# Substitutions in a minibinder against alpha-tubulin N-acetyltransferase 1

Target, *Bos taurus* alpha-tubulin N-acetyltransferase 1: MEFPFDVDALLPERITVLDQHLRPPARRPGTTTPARVDLQQQIMTIVDELGKASAKAQHLPAPITSASRMQSNRHVMYILKDTSARPAGKGAIVGFLKVGYKKLFVLDDREAHNEVEPLCILDFYIHESLQRHGHGRELFQHMLQKERVEPHQLAIDRPSQKLLKFLNKHYNLETTVPQVNNFVIFEGFFAHQHPPARKLPPKRAEGDIKPYSSSDRESGLPQGW

Starting binder: GELTPAELKHVMFYAIAAIIARTKTREEALAAFRREYPEYAESNRTMFDIDWDNMGPEAMARRQ

This is the structural model for those sequences.
């Protein structure tokens, strides 16, 4: 995706991270800021055009990503720039990944409802001509590192089958219990959740596993004891 | 009979979901929740707000 302004000057890094403030990144040293250019307006234009492209690709009735929606929410948007040489010299954008924490009620394996606040994948778009070039994986991996989350800790708002196959292939994610809301969670999602205040006490497990139990050094005995 | 806290949470979740599915605005849904479940509506307001944000008409308008 190209723009009528210099994307390479506006977005110096291969991946740009935006929050609700939509602040233009610091320019490279020795680069002058053009006079009377509203850099934030250029950022907002990029966000709006990416949101429109994503909605079109997903056949949505309206964009779910826009500059105004970024400003009214606490989402984070990761924008991948194309670093290959281009004849126009203004650069281009490959796509984006938008995430945010959301409060949800989700069913666990025991069909109990849990109030959780996971990092959610809210929108994901790679330009059609640049798909299958590892760009989606690059964005996703960068986001996981920056957000300090593991793939199984995510929730995804109405993932396409294409996105689910991508996540299975690259991160071995398997869907779990269907949710009433439109979010999908994966096996291992509850492994890091704070237990309910009355999680079953170890006493039941200890009582069921009498002293001859596995934790005793008895026959399943490890070598070198 | 008397419901445990977990059972009440389960019942309230589905009650709220059903109300949201048949209403068009947040105000209409909240009014219906308060009218139909006056004993539980305020103590479950957080669940209502979460469920509306995730299952309300705007959230459901996104289609694949």
């Amino acid at each position: 995706m190209e723009f009528p302004f210099d994307v390479d000057a506006l977005l110096p890094e291969r991946i740009t991270v935006l929050d609700q403030h939509l602040r233009p990144p610091a320019r490279r040293p020795g680069t002058t800021t053009p006079a009377r250019v509203d850099l934030q307006q250029q950022i907002m234009t990029i966000v709006d055009e990416l949101g429109k492209a994503s909605a079109k690709a997903q056949h949505l009735p309206a964009p779910i990503t826009s500059a105004s929606r970024m400003q009214s929410n606490r989402h984070v948007m990761y924008i991948l720039k194309d670093t290959s040489a281009r004849p126009a010299g203004k650069g281009a954008i490959v796509g984006f990944l938008k995430v945010g924490y959301k409060k949800l009620f989700v069913l666990d394996d025991r069909e109990a409802h849990n109030e959780v606040e996971p990092l959610c994948i809210l929108d994901f778009y790679i330009h059609e001509s640049l798909q299958r070039h590892g760009h989606g994986r690059e964005l996703f991996q960068h986001m996981l590192q920056k957000e300090r989350v593991e793939p199984h800790q995510l929730a995804i708002d109405r993932p396409s089958q294409k996105l689910l196959k991508f996540l299975n292939k690259h991160y071995n994610l398997e869907t779990t219990v269907p949710q009433v809301n439109n979010f999908v969670i994966f096996e291992g999602f509850f492994a890091h959740q704070h237990p309910p205040a009355r999680k079953l006490p170890p006493k039941r497990a200890e009582g069921d596993i009498k002293p001859y139990s596995s934790s005793d050094r008895e026959s399943g005995l490890p070598q070198g004891w | 009979g008397e419901l445990t806290p977990a059972e009440l949470k389960h019942v309230m979740f589905y009650a709220i979901a059903a109300i949201i599915a048949r209403t068009k605005t947040r105000e209409e849904a909240l009014a219906a929740f308060r009218r139909e479940y006056p004993e539980y509506a305020e103590s479950n307001r957080t669940m209502f707000d979460i469920d509306w944000d995730n299952m309300g008409p705007e959230a459901m308008a996104r289609r694949q």

All structures and binding effects were computational predictions, not experimental measurements.

## 1. K9R and Q64I

In mutant K9R/Q64I, predicted target binding was preserved. In helix 1, arginine retained lysine's packing against target F105 and H113 and added hydrogen bonds to the H113 backbone and Y212. The binder's terminal residue, previously peripheral, settled against target Q58, L122 and D157. The extra contacts brought no evident benefit, and the starting design remained the incumbent.

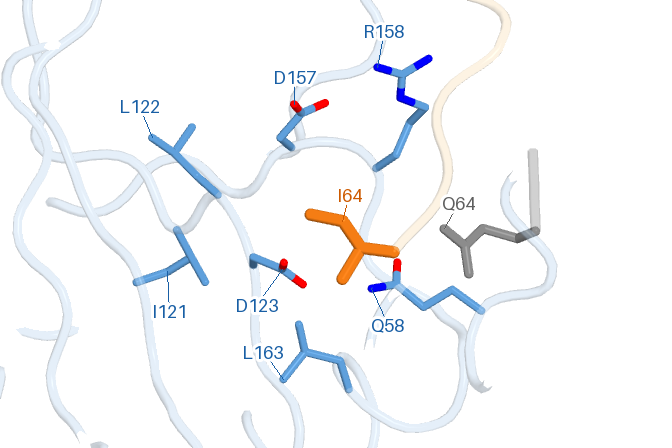
Q64I near target Q58, L122, D157 and R158, with the old side chain gray, the new one orange and target residues blue. In every panel, a dashed line is a polar contact in that particular model; some don't hold up in repeat predictions, and the text doesn't count them.

## 2. F13V

After F13V, the binder showed a predicted loss in affinity relative to the incumbent. In helix 1, F13 had rested against target F105, H113 and V180, whereas the variant could not be placed reliably. Valine was probably too small to cover this aromatic and aliphatic patch.

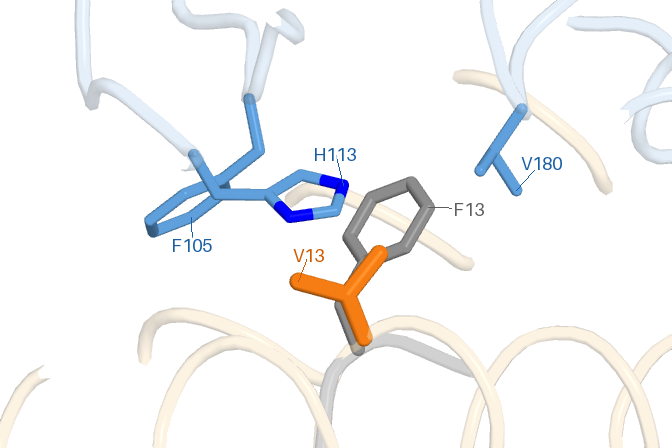
F13V with target F105, H113 and V180.

## 3. M60Q and Q64I

The net prediction for M60Q/Q64I was poorer binding. In helix 4, Q60 made a backbone hydrogen bond to target R158, which methionine had only grazed. The new terminal isoleucine made little contact, however, and binder R62 lost its packing against target I64 as the pose shifted.

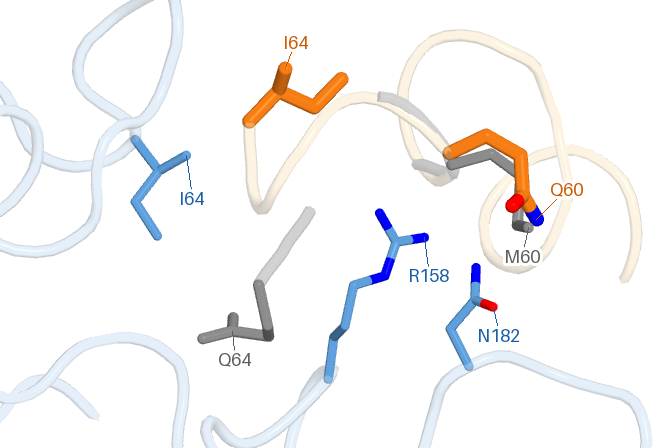
M60Q and Q64I with target I64, R158 and N182.

## 4. I50D and D51R

In mutant I50D/D51R, computed binding was greatly diminished. In helix 3, I50 had nestled against target K103, L104, F105 and E115, while binder D51 was marginal. No dependable pose emerged. Placing a carboxylate against nonpolar groups and near target E115 was plausibly costly, although neither substitution was tested alone.

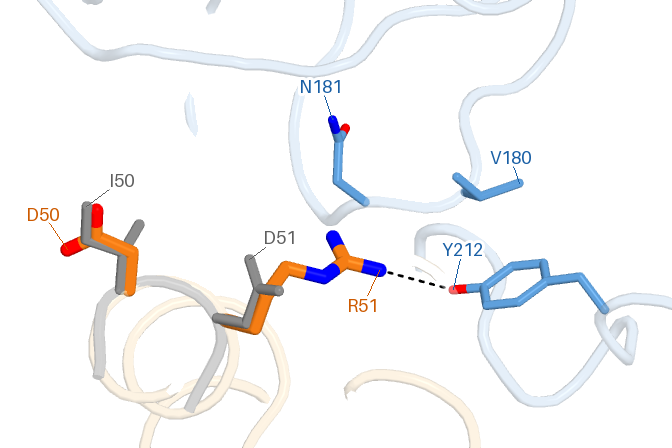
I50D and D51R with target V180, N181 and Y212.

## 5. K9R, D51I and M60Q

After K9R, D51I and M60Q, the binder showed a large predicted gain in affinity and became the incumbent. Position 9 exchanged packing against target F105 and H113 for a hydrogen bond to the H113 backbone. Like their predecessors, binder I51 only brushed target F105, and binder Q60 only brushed target R158 and N182. These modest changes neither explained the gain nor singled out one substitution.

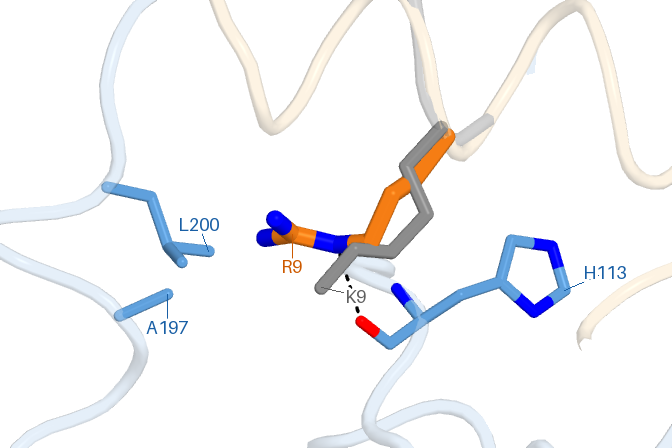
K9R with target H113, A197 and L200.

## 6. R9W and M47Y

For R9W/M47Y, the modelled result was much poorer binding, with no reliable placement. Binder R9 had hydrogen-bonded to target H113, and M47 in helix 3 had lain against target F105. Either bulky ring may have fitted badly where a flexible chain had sat.

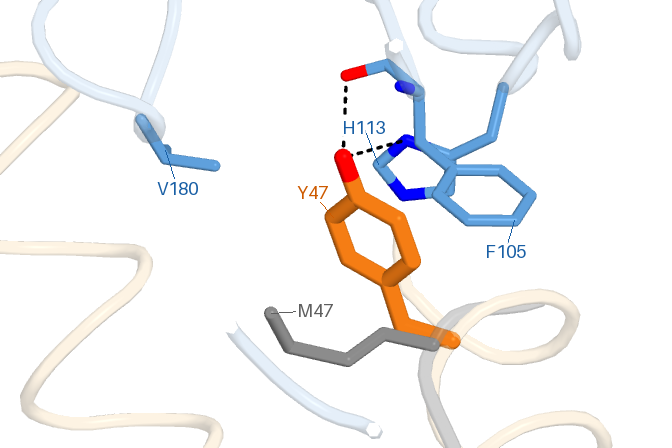
M47Y with target F105, H113 and V180.

## 7. Y40K, I50Y and Q60T

In mutant Y40K/I50Y/Q60T, predicted binding fell sharply, and the pose was uncertain. Binder loop residue Y40 had lacked stable contact and Q60 had been peripheral. Crowding by tyrosine at the site I50 had occupied, against target K103 through F105, was therefore a plausible but unisolated cause.

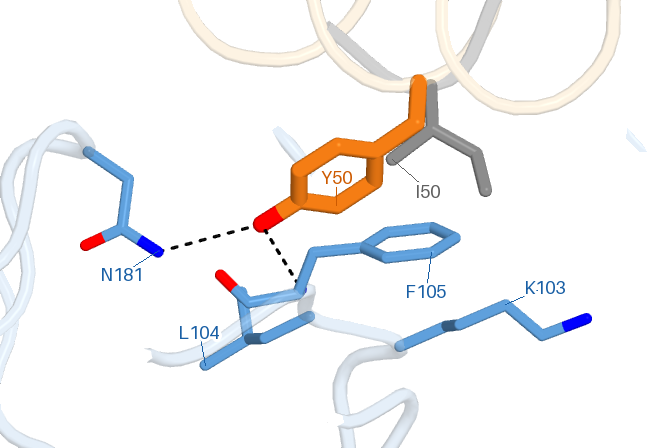
I50Y with target K103, L104, F105 and N181.

## 8. F13S and M47F

After F13S and M47F, expected affinity dropped far below the incumbent's, and no trustworthy complex was obtained. Both original residues had contacted target F105. Serine removed a large nonpolar surface, for which a ring at position 47 apparently could not compensate.

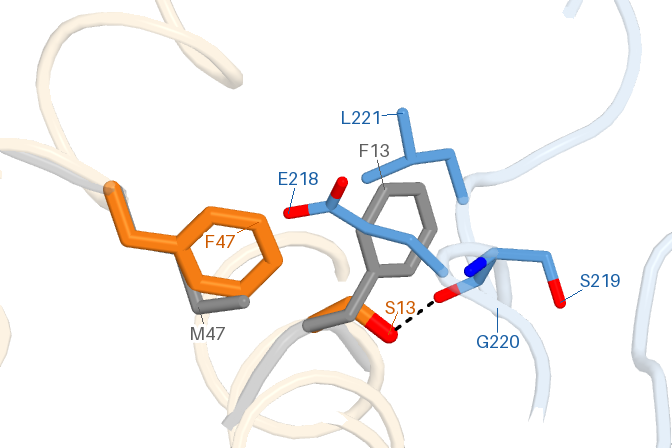
F13S and M47F with target E218, S219, G220 and L221.

## 9. F13Y, Y40H and Q60W

The prediction for F13Y/Y40H/Q60W was much weaker binding. Binder Y13 kept phenylalanine's partners, H40 stayed out of contact, and W60 leaned against target N182. Elsewhere, binder M55 lost target V180, and binder A59 lost its hydrogen bond to target R158. The added hydroxyl or the bulky indole may have displaced the binder.

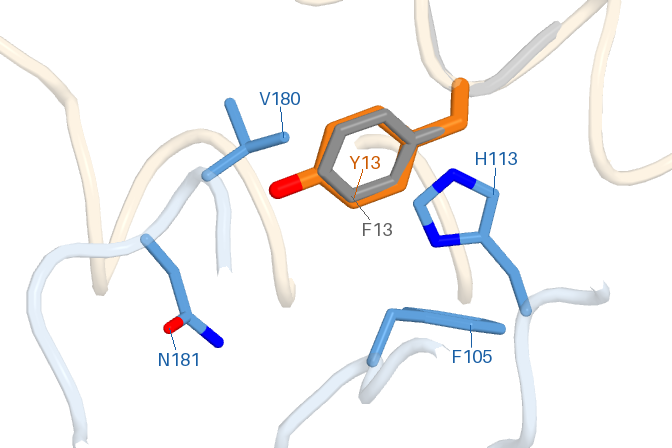
F13Y with target F105, H113, V180 and N181.

## 10. E39I and R62Q

In mutant E39I/R62Q, computed binding was preserved, and the incumbent stood. Loop position 39 made no lasting contact in either form. In the binder's terminal loop, Q62 still met target I64 but lacked arginine's salt bridge with target D157. Relief of repulsion from target R158, or new contacts elsewhere, may have offset that loss.

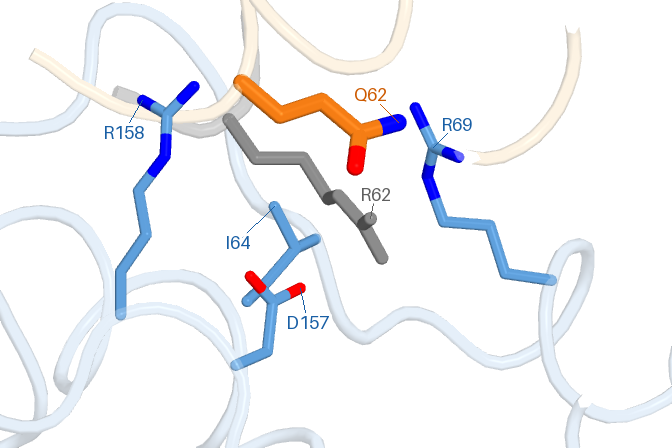
R62Q with target I64, R69, D157 and R158.

## 11. H10T, Y40H and A59R

After H10T, Y40H and A59R, the binder lost predicted affinity. T10 in helix 1 engaged target H113 more fully than histidine had, while position 40 remained uninvolved. In helix 4, R59 kept alanine's backbone hydrogen bond and added a salt bridge with target D157, but brought positive charge near target R158. That repulsion, with the separation of binder Y14 from target V180, may have outweighed the additions.

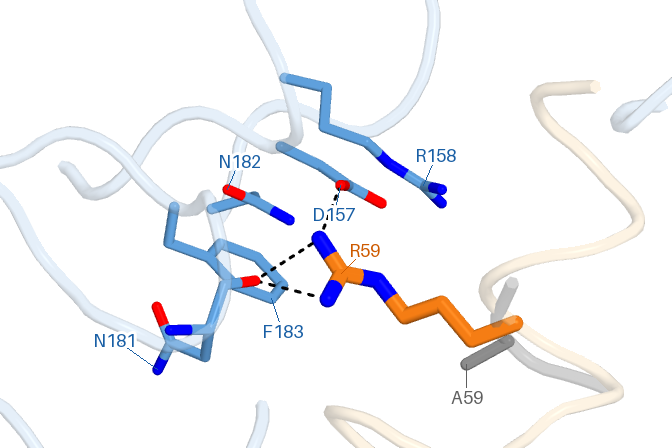
A59R with target D157, R158, N181 and F183.

## 12. T46S and Q64I

The computed outcome of T46S/Q64I was improved binding, making this variant the incumbent. Position 46 in helix 3 had no persistent contact before or after, and position 64 gave up its packing against target P61. The pose shifted, but the contacts did not explain the improvement.

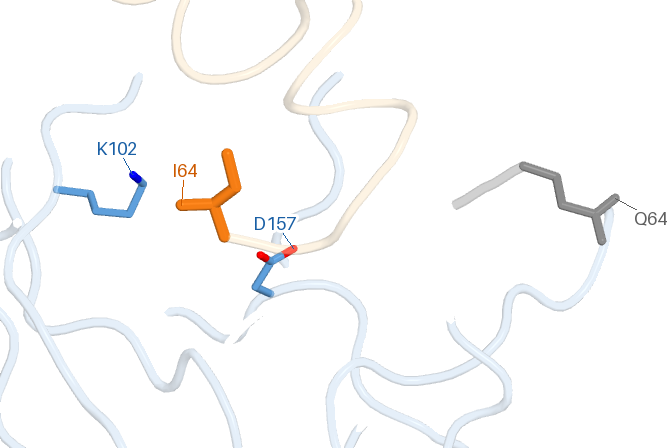
Q64I with target K102 and D157.

## 13. R63H

In mutant R63H, predicted binding was enhanced, and the substitution was carried forward. In the terminal loop, arginine had hydrogen-bonded to the backbones of target D157 and R158 while lying near the latter's positive charge. In a different pose, histidine packed against and hydrogen-bonded to target R69, and its backbone bonded to target N73. A compact, mostly neutral polar ring probably suited these arginine-bearing surroundings better.

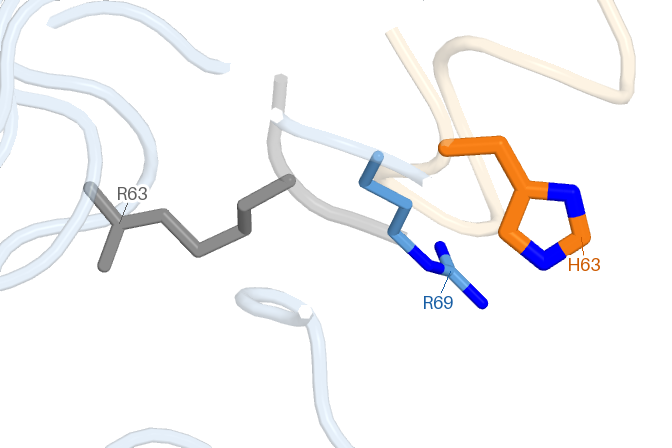
R63H with target R69.

## 14. H63W and I64Q

After H63W and I64Q, modelled affinity fell below the incumbent's. The binder adopted another pose, in which W63 lay against target R69 and S215 and bonded to S214, but lacked histidine's hydrogen bonds. Binder position 64 also lost a backbone hydrogen bond to target K102. Either loss could have contributed.

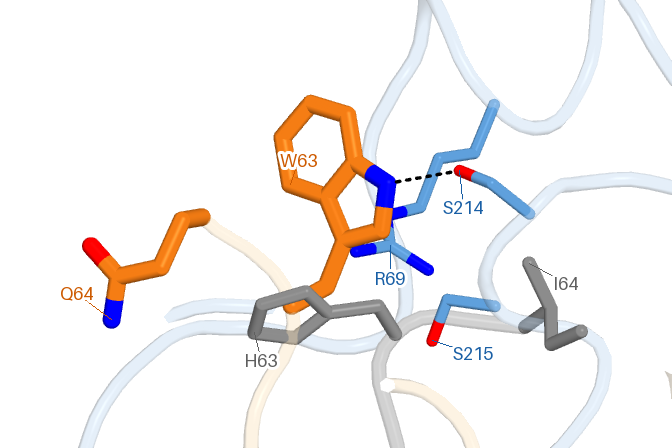
H63W and I64Q with target R69, S214 and S215.

## 15. Y37W, S46E and H63W

Overall, Y37W/S46E/H63W left predicted binding essentially unaffected, and the incumbent was retained. Loop position 37 lost a glancing contact with target L221, and binder E46 approached the like charge of target E115. Binder W63 kept the contacts with target R69 and N73, except the R69 hydrogen bond. New packing of binder R9 and M12 against target W225 may have compensated.

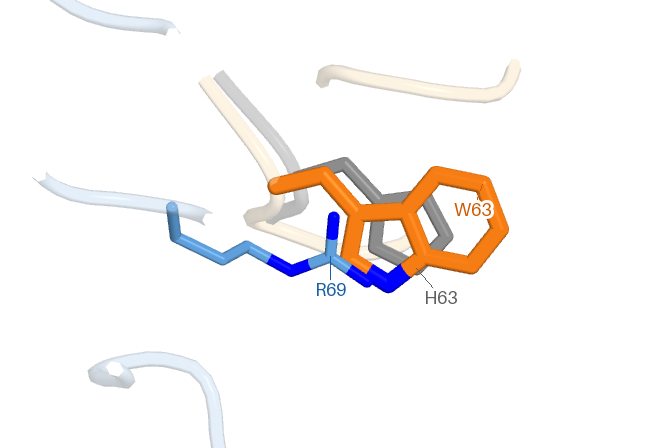
H63W with target R69.

## 16. Y37M and Y40W

In mutant Y37M/Y40W, expected binding was diminished. The original loop tyrosines had made little or no contact, and neither replacement engaged the target steadily. The effect was probably indirect: as the pose shifted, binder N54 and R62 lost hydrogen bonds to the target backbone, and binder M55 left target V180.

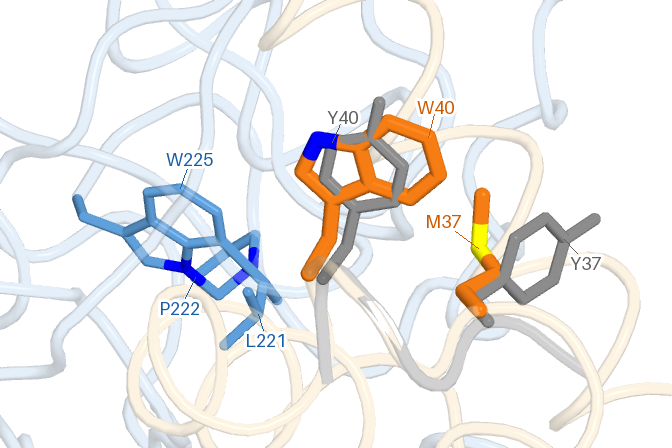
Y37M and Y40W with target L221, P222 and W225.

## Final design and target preferences

Variant 13 was best overall and was predicted to bind far better than the start. It carried K9R, T46S, D51I, M60Q, R63H and Q64I.

Final binder: GELTPAELRHVMFYAIAAIIARTKTREEALAAFRREYPEYAESNRSMFDIIWDNMGPEAQARHI

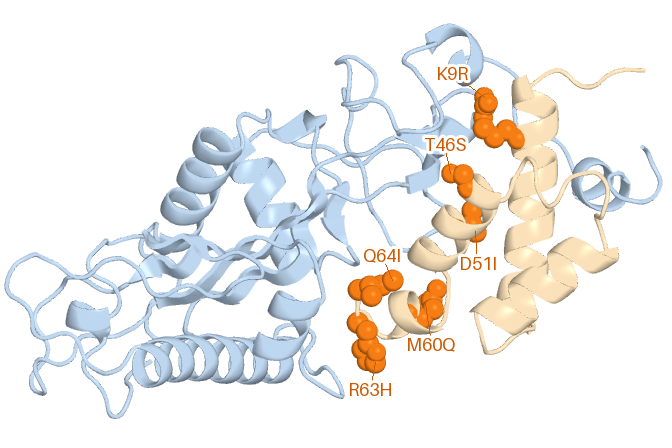
The final complex, with the target pale blue, the binder pale orange and side chains differing from the start as orange spheres.

The predictions favored a largely nonpolar core over target F105, H113 and V180: phenylalanine at binder position 13, methionine at 47 and isoleucine at 50, alongside the unvaried Y14 and M55. Around it, binder R9 and N54 supplied hydrogen bonds to the target backbone. Near the binder's C-terminus, the favored design placed neutral polar side chains, Q60 and H63, against target N182 and R69 respectively. The salt bridge from binder R62 appeared dispensable.

The predictions disfavored shrinking binder F13. On the less direct evidence of combined substitutions, they also disfavored tyrosine at 13, aromatic rings at 47, charge or bulk at 50, and added positive charge near target R158. Additional contacts did not reliably improve predicted binding, and substitutions outside the interface could move it in either direction.